A nanobody against a bacterial zinc-binding dehydrogenase

The starting design was a nanobody that sat across a strand, its neighbouring helices and nearby loops on a bacterial zinc-binding dehydrogenase. All structures here were computed, and each effect on binding was a call based on a predicted interface, not a measurement.

Target sequence: MAASVKSLYKVPDDMDLEYAANIDPLSIALYTVNRSRFEPGDDVLIMGTGPQGLMAQLCAQAMGAGRVIIAGSGERLDLAVKLGAIGINYRDTNVVDAVHDLTGGLGVPRVLECAGTVQAIQQACLAAAKGGVVSMIGIPHADPSLPIKRMVLDEVELVGNRANPNTAQPAIAMLAEGRVDLKPLLSHRFPLSDFATALDIYEGRKDGAMKVAIKPN

Starting nanobody: QVQLVETGGGLVQAGGSLRLSCVASGGTLIIIYMGWFRQAPGKERDFVAGINWEGGRTYYQDSVKGRFTISRDNAKNTVYLQMNSLKPEDTAVYYCKATQFDRRTRYVKTPVWGRGTLVTVSS

The predicted pose of the binder on its target:
């Protein structure tokens, strides 16, 4: 069979298969954090409480974030704050103003844009601190008007994300070691399609570990 | 719900000084920010000066830097705005703003505003 498994991941034999099915989305979230040039102790703003936003929160917390601030609404925002974030309900509160009030007007060094709306992207660029990085995974329906003058003068970076080329094994390690616990997210009433990707299990007997492959859709 | 009461407004000649006070009372939530905004007739409410409650970092609108000083008295939940070298352009209703954090729910709450105090600077 010359067609290819796009990715093979070595997972511990005793890993729960439900957790293994979430390696890919978790690794994308971890890549989003890494692309922000995150460092331990950094405050982080997350725009959006969908699966990617919640997984990015867990990754940032496991990596030693300072404050994790997250903007969203409803039960997904309630879940995020239960897991230790500072919540901003965008239906009630101006997100940029709240971030500035929390940070003494400085903004945050890392923003993870996971909502994919024109407004959320604009707010992310305004909430970033001088020298800060906005890491985007969200894809908007239209190109946003950006605060270019502010971004130039304050050296704000906006970076895109695609795929997860180097974060699958770290994500597996975080799950296996319990540094990220997906149980609260999986027991929340998300549709399975929000988390899962297509997954093939190939049992390899070398090294005593199961290999997991993601087949093309 | 916290309530904000501004005092210290009035009429002053250009070049003069005024000191505004804003007292926060009531409520059970943590104040994380207090600041001053102003609104001239027919204009939008503009930022003047603010103070982050943790650490006491202050920041100012460019047009008031060097003339206005924000300060606080933590024991009284009070913020002050010392306004020196006043200009007719400073004429406005000055509003106090406070932003709160609910430690129990971990939400940042919608800010609260005072009723404002009028400052008139005559030429």
């Amino acid at each position: 069979m010359a067609a290819s498994v796009k990715s093979l991941y070595k997972v511990p034999d005793d890993m729960d298969l439900e957790y293994a099915a979430n390696i890919d989305p978790l690794s994308i979230a971890l890549y989003t954090v890494n692309r922000s040039r995150f460092e331990p102790g950094d405050d982080v703003l997350i725009m959006g409480t969908g699966p990617q936003g919640l997984m990015a929160q867990l990754c940032a917390q496991a990596m030693g974030a300072g404050r994790v601030i997250i903007a969203g609404s409803g039960e997904r925002l309630d879940l995020a704050v239960k897991l230790g974030a500072i919540g901003i309900n965008y239906r009630d509160t101006n997100v940029v103003d709240a971030v500035h009030d929390l940070t003494g007007g400085l903004g945050v060094p890392r923003v993870l844009e996971c909502a994919g709306t024109v407004q959320a992207i604009q707010q992310a660029c305004l909430a970033a601190a001088k020298g800060g990085v906005v890491s985007m995974i969200g894809i908007p329906h239209a190109d946003p008007s950006l605060p270019i003058k502010r971004m130039v003068l304050d050296e704000v970076e906006l970076v895109g994300n695609r795929a997860n080329p180097n974060t699958a094994q770290p994500a597996i390690a975080m799950l296996a070691e319990g540094r990220v616990d997906l149980k609260p997210l999986l027991s929340h009433r998300f549709p399975l399609s929000d988390f899962a990707t297509a997954l093939d299990i190939y049992e390899g007997r070398k090294d005593g570990a199961m290999k997991v492959a993601i087949k093309p859709n | 719900q916290v309530q904000l009461v501004e005092t210290g407004g009035g009429l002053v000649q250009a070049g003069g000084s005024l000191r505004l006070s804003c007292v926060a009372s009531g409520g059970t939530l943590i104040i994380i920010y207090m600041g001053w905004f102003r609104q001239a007739p027919g204009k939008e409410r503009d930022f003047v000066a603010g103070i982050n409650w943790e650490g006491g970092r202050t920041y100012y609108q460019d047009s008031v830097k060097g003339r206005f000083t924000i300060s606080r008295d933590n024991a009284k939940n009070t913020v002050y705005l010392q306004m020196n070298s006043l200009k007719p352009e400073d004429t406005a209703v000055y509003y106090c703003k406070a932003t709160q954090f609910d430690r129990r729910t971990r939400y940042v709450k919608t800010p609260v505003w005072g009723r404002g105090t009028l400052v008139t600077v005559s030429s």

Numbering runs sequentially along each chain, not by an antibody scheme. The binder's CDR3 lay along the target strand, where Arg106 and Val108 made backbone hydrogen bonds with target Gly87 and Phe101 rested on target Ile86. Binder Tyr33, Lys97 and Thr99 surrounded Asp101 on a target helix, while Asn52, Arg57 and Tyr59 of CDR2 covered the target loop beginning at Gly104. This design was the initial lead.

The first variant had lysine in place of Phe101, histidine in place of Thr105 and isoleucine in place of Val108, all in CDR3. According to the prediction, it bound far worse than the current lead. It could not be placed reliably on the target. Phe101 and Val108 had covered hydrophobic target residues, whereas Thr105 had only grazed target Val81. A charge beside target Ile86 may have been costly, but no edit could be blamed individually.

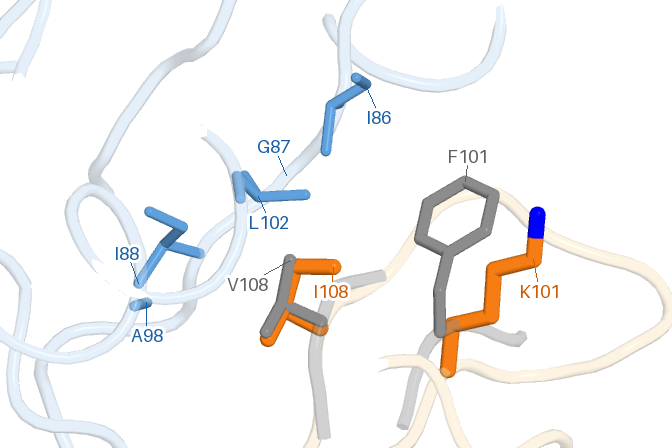
Isoleucine at binder 108 and lysine at 101 near target Ile86, Ile88 and Leu102, with old side chains gray, new ones orange and target residues blue. These views use one predicted model apiece and draw its polar contacts as dashes; the text follows the consensus of the predictions, so the two can differ.

Consider next tyrosine in place of Ile32, threonine in place of Arg106 and isoleucine in place of Val108, which together greatly worsened predicted binding. No dependable complex emerged. Ile32 in CDR1 had leaned on target Leu102, and Arg106 on target Val81 and Gly84. Tyrosine might have crowded the former site, though the cause remained open.

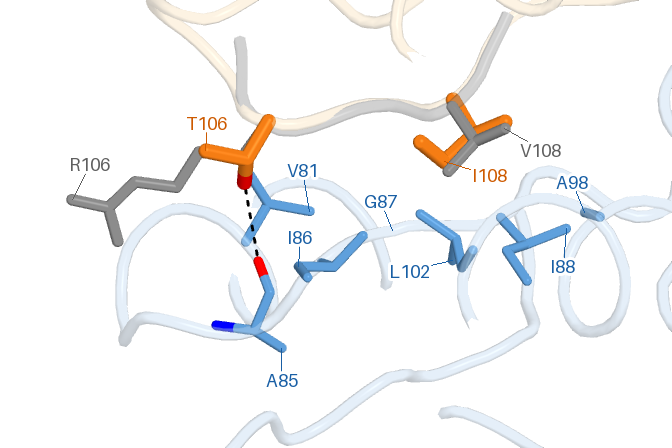
Isoleucine at binder 108 and threonine at 106 near target Val81, Gly87 and Leu102.

Judged against the current lead, arginine in place of Tyr33 conferred greatly diminished binding in the model. The binder's position became uncertain. This CDR1 ring had lain against target Asp101, which already had a salt bridge to binder Lys97. The site probably needed the ring's flat surface more than another positive charge.

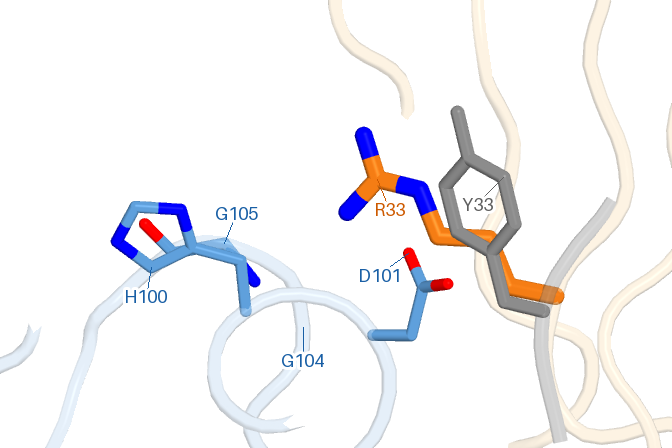
Arginine at binder 33 near target His100 and Asp101.

The next edit was proline in place of Arg57, and the predicted hold on the target was looser. Arginine had hydrogen-bonded to the backbone of target Gly104 and lain across Gly104 and Leu106. Proline, short and unable to donate a hydrogen bond, only brushed Gly104, which plausibly explained the loss.

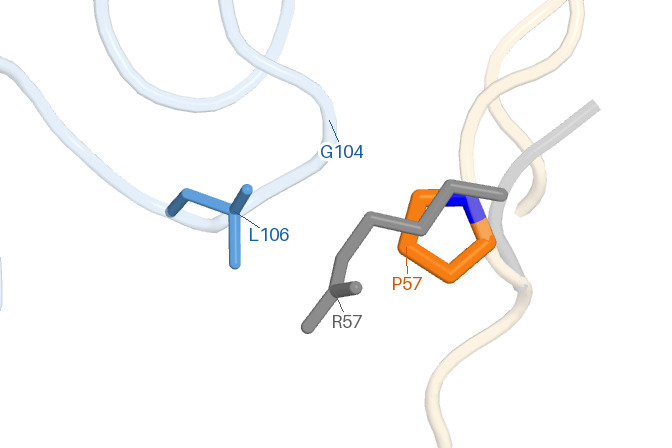
Proline at binder 57 near target Gly104 and Leu106.

The variant with leucine in place of Tyr107 was predicted to bind better than the current lead. Tyrosine had contacted target Leu77, Val81 and Gly87 and hydrogen-bonded with Asp78. Leucine kept only the Leu77 and Gly87 contacts, while binder Val108 newly reached target Ala98. The smaller hydrophobic side chain may have let CDR3 settle more snugly. The edit was carried forward.

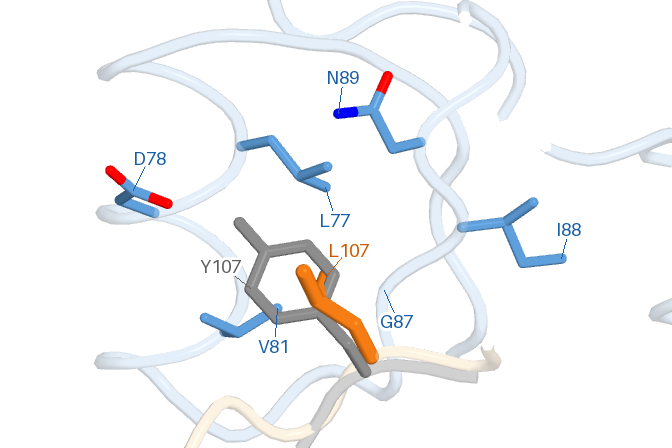
Leucine at binder 107 near target Leu77, Asp78, Val81 and Gly87.

Leucine in place of Tyr59, together with glycine in place of Arg106, improved computed binding. Leucine made only slight contact with target Gly104 and Gly105, where tyrosine had rested. Glycine gave up arginine's contact with target Val81 and its hydrogen bonds to the Gly84 and Ala85 backbone, but preserved the pairing with Gly87. These losses did not explain the gain, although glycine's flexibility may have eased that pairing. Both edits entered the lead.

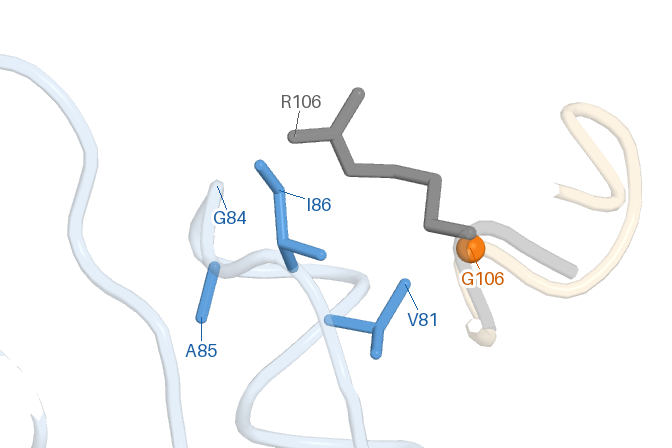
Glycine at binder 106 near target Val81, Gly84, Ala85 and Ile86.

Compared with the current lead, phenylalanine in place of Leu59, leucine in place of Phe101 and phenylalanine in place of Leu107 conferred much weaker predicted binding. The model found no trustworthy arrangement. The edits removed the ring that had covered target Ile86 and put rings back near target Leu77 and Gly104, and their effects could not be separated.

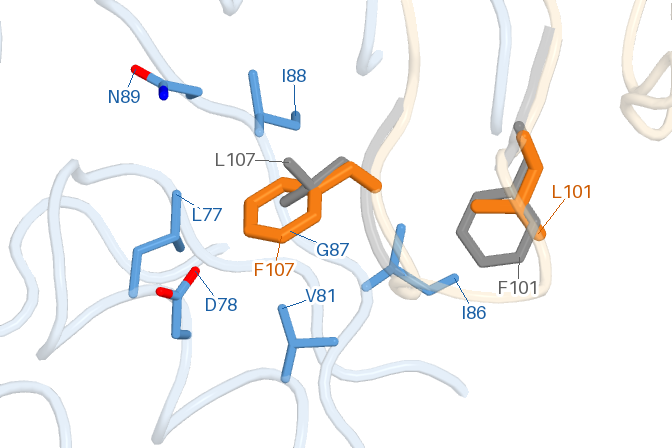
Phenylalanine at binder 107 and leucine at 101 near target Leu77, Val81 and Ile86.

The next variant had tyrosine in place of Leu59, isoleucine in place of Val108 and proline in place of Thr110. Its predicted hold was tighter. Tyrosine again covered target Gly104 and Gly105. Isoleucine kept valine's backbone pairing and its contacts with target Ile88, Ala98 and Leu102, and added Ile86. Proline traded hydrogen bonds to target Asp92 and Thr93 for a resting contact on Asp92, and binder Glu54 gained a salt bridge with target Arg67. Fuller hydrophobic packing may have helped, but credit belonged to the set, which became the current lead. Isoleucine at 108 was thus unlikely to have been solely responsible for the earlier losses.

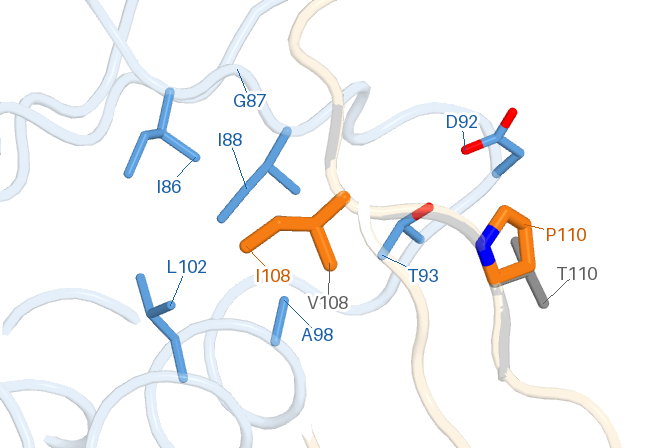
Isoleucine at binder 108 and proline at 110 near target Ile86, Ile88, Asp92 and Leu102.

With asparagine in place of Glu54, valine in place of Arg57 and arginine in place of Thr105, the binder was predicted to bind far worse than the current lead. Neutral asparagine lost the salt bridge to target Arg67, and valine scarcely reached target Gly104. Arg105 formed a salt bridge with target Asp78, apparently too little to offset the losses in CDR2.

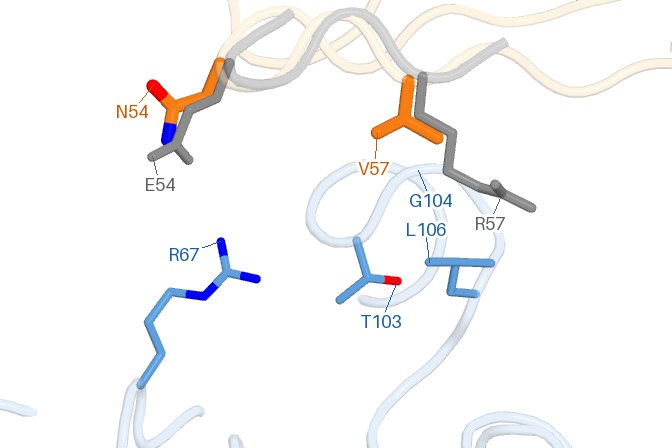
Valine at binder 57 and asparagine at 54 near target Arg67, Gly104 and Leu106.

Consider glutamine in place of Lys109 with alanine in place of Pro110, which left predicted binding about the same. Glutamine, like lysine, only skimmed target Thr93. Alanine exchanged proline's contact with target Asp92 for a backbone hydrogen bond to Thr93, suggesting some tolerance at this end of CDR3. The lead was unchanged.

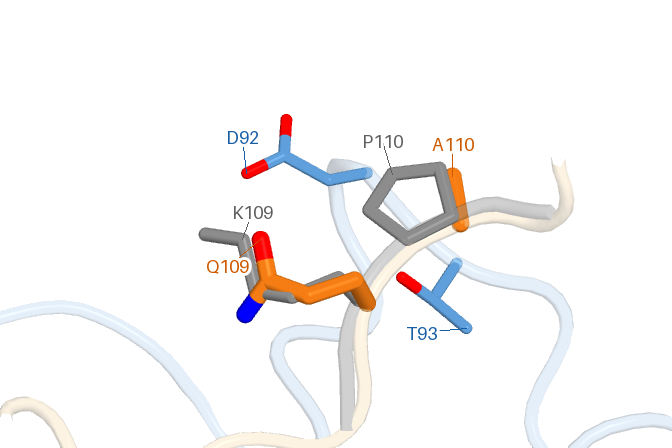
Alanine at binder 110 and glutamine at 109 near target Asp92 and Thr93.

Set against the current lead, leucine in place of Arg57 with aspartate in place of Pro110 sharply diminished modelled binding. Leucine still covered target Gly104 and Leu106 but lacked arginine's hydrogen bond, and binder Glu54 lost its salt bridge. Aspartate hydrogen-bonded to target Thr93, yet brought a negative charge near target Asp92. Either edit could have contributed.

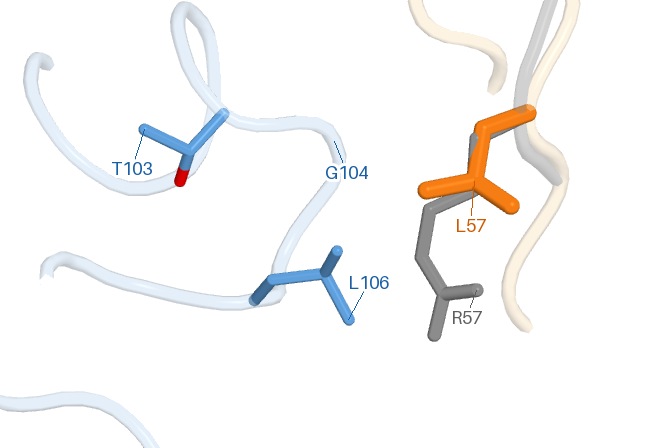
Leucine at binder 57 near target Thr103, Gly104 and Leu106.

The edits in the next variant were valine in place of Arg57 and leucine in place of Phe101, and the predicted hold was far looser. Valine made only glancing contact with target Gly104, as did leucine with target Ile86, and the Glu54 salt bridge disappeared. Both replacements seemed too small to do their predecessors' work.

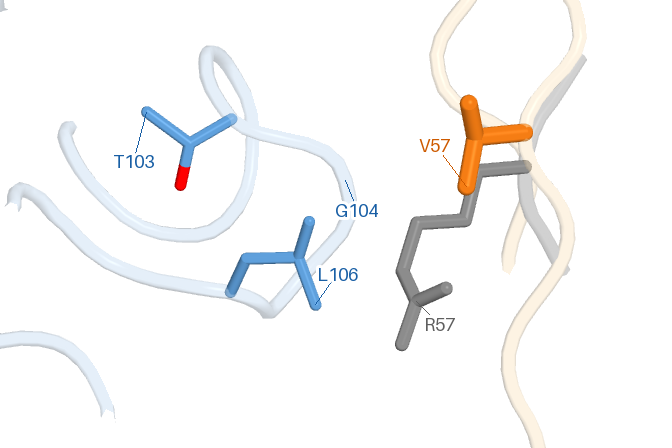
Valine at binder 57 near target Thr103, Gly104 and Leu106.

According to the prediction, the variant with glycine in place of Arg57 bound worse than the current lead. Glycine made no lasting contact with the target, and binder Glu54 again lost target Arg67. Since this edit came alone, it suggested that arginine both gripped the target loop and helped position the rest of CDR2.

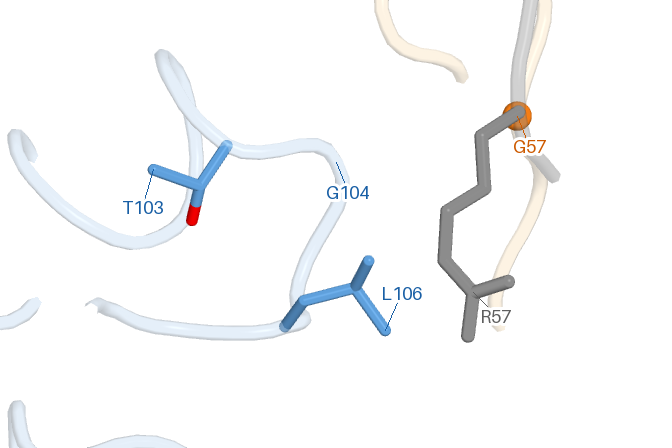
Glycine at binder 57 near target Thr103, Gly104 and Leu106.

Histidine in place of Thr99 greatly worsened computed binding. It retained threonine's hydrogen bond and contact with target Asp101 and extended both to target Asp97, which also gained a salt bridge from binder Lys97. The added contacts did not account for the result, though the larger ring may have strained the fit against the helix.

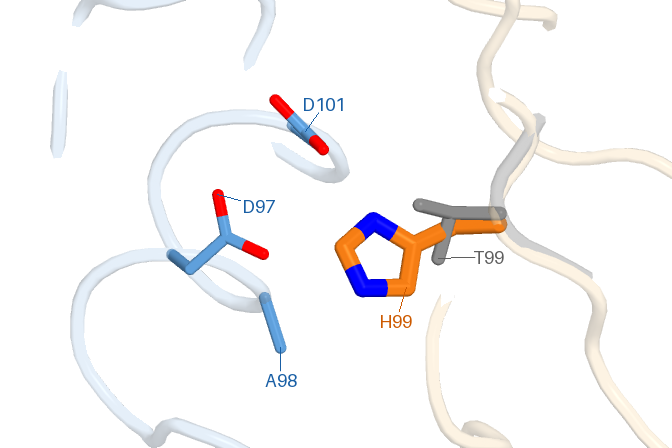
Histidine at binder 99 near target Asp97, Ala98 and Asp101.

Judged against the current lead, tryptophan in place of Ile108 conferred greatly diminished predicted binding. The variant had no reliable placement. Isoleucine had fitted among target Ile86, Ile88, Ala98 and Leu102, a space probably too small for tryptophan without disrupting the backbone pairing with Gly87.

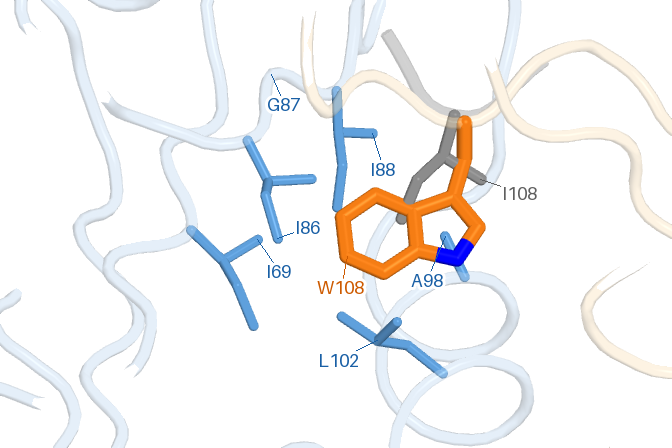
Tryptophan at binder 108, laid onto the earlier design's pose, near target Ile86, Ile88, Ala98 and Leu102.

The best design was the eighth variant, with a confidently modelled interface and far better predicted binding than the start. It carried Gly106, Leu107, Ile108 and Pro110, with the original Tyr59 restored.

Final nanobody: QVQLVETGGGLVQAGGSLRLSCVASGGTLIIIYMGWFRQAPGKERDFVAGINWEGGRTYYQDSVKGRFTISRDNAKNTVYLQMNSLKPEDTAVYYCKATQFDRRTGLIKPPVWGRGTLVTVSS

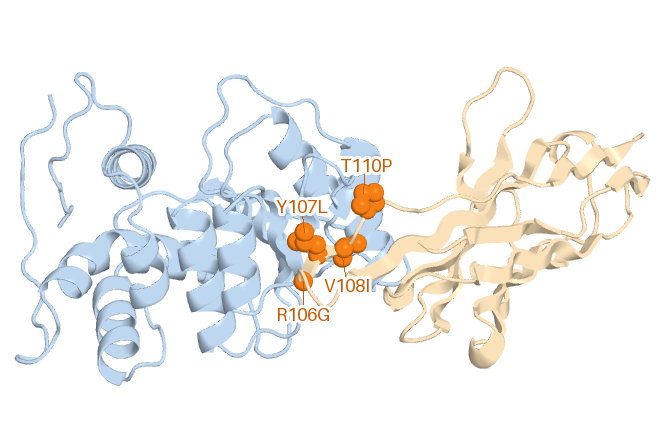
The whole final complex, with the target pale blue, the binder pale orange and side chains that differ from the start as orange spheres.

The predictions favored a CDR3 whose backbone paired with target Gly87 through binder positions 106 and 108. Glycine sufficed at 106, leucine was preferred to tyrosine at 107 beside target Leu77, and a branched aliphatic side chain suited the hydrophobic pocket at 108. Every variant lacking phenylalanine at 101, over target Ile86, was predicted to fare much worse, though each carried other edits. Around target Asp101, the predictions favored aromatic Tyr33 and small, polar Thr99, with Lys97 supplying the countercharge. At the target's Gly104 loop they favored long, hydrogen-bonding Arg57, which the best design accompanied with Glu54 facing target Arg67. Positions 109 and 110 tolerated glutamine and alanine. The changes to avoid were shortening Arg57, putting arginine at 33 and adding bulky rings at 99 or 108, and extra polar contacts alone did not ensure better predicted binding.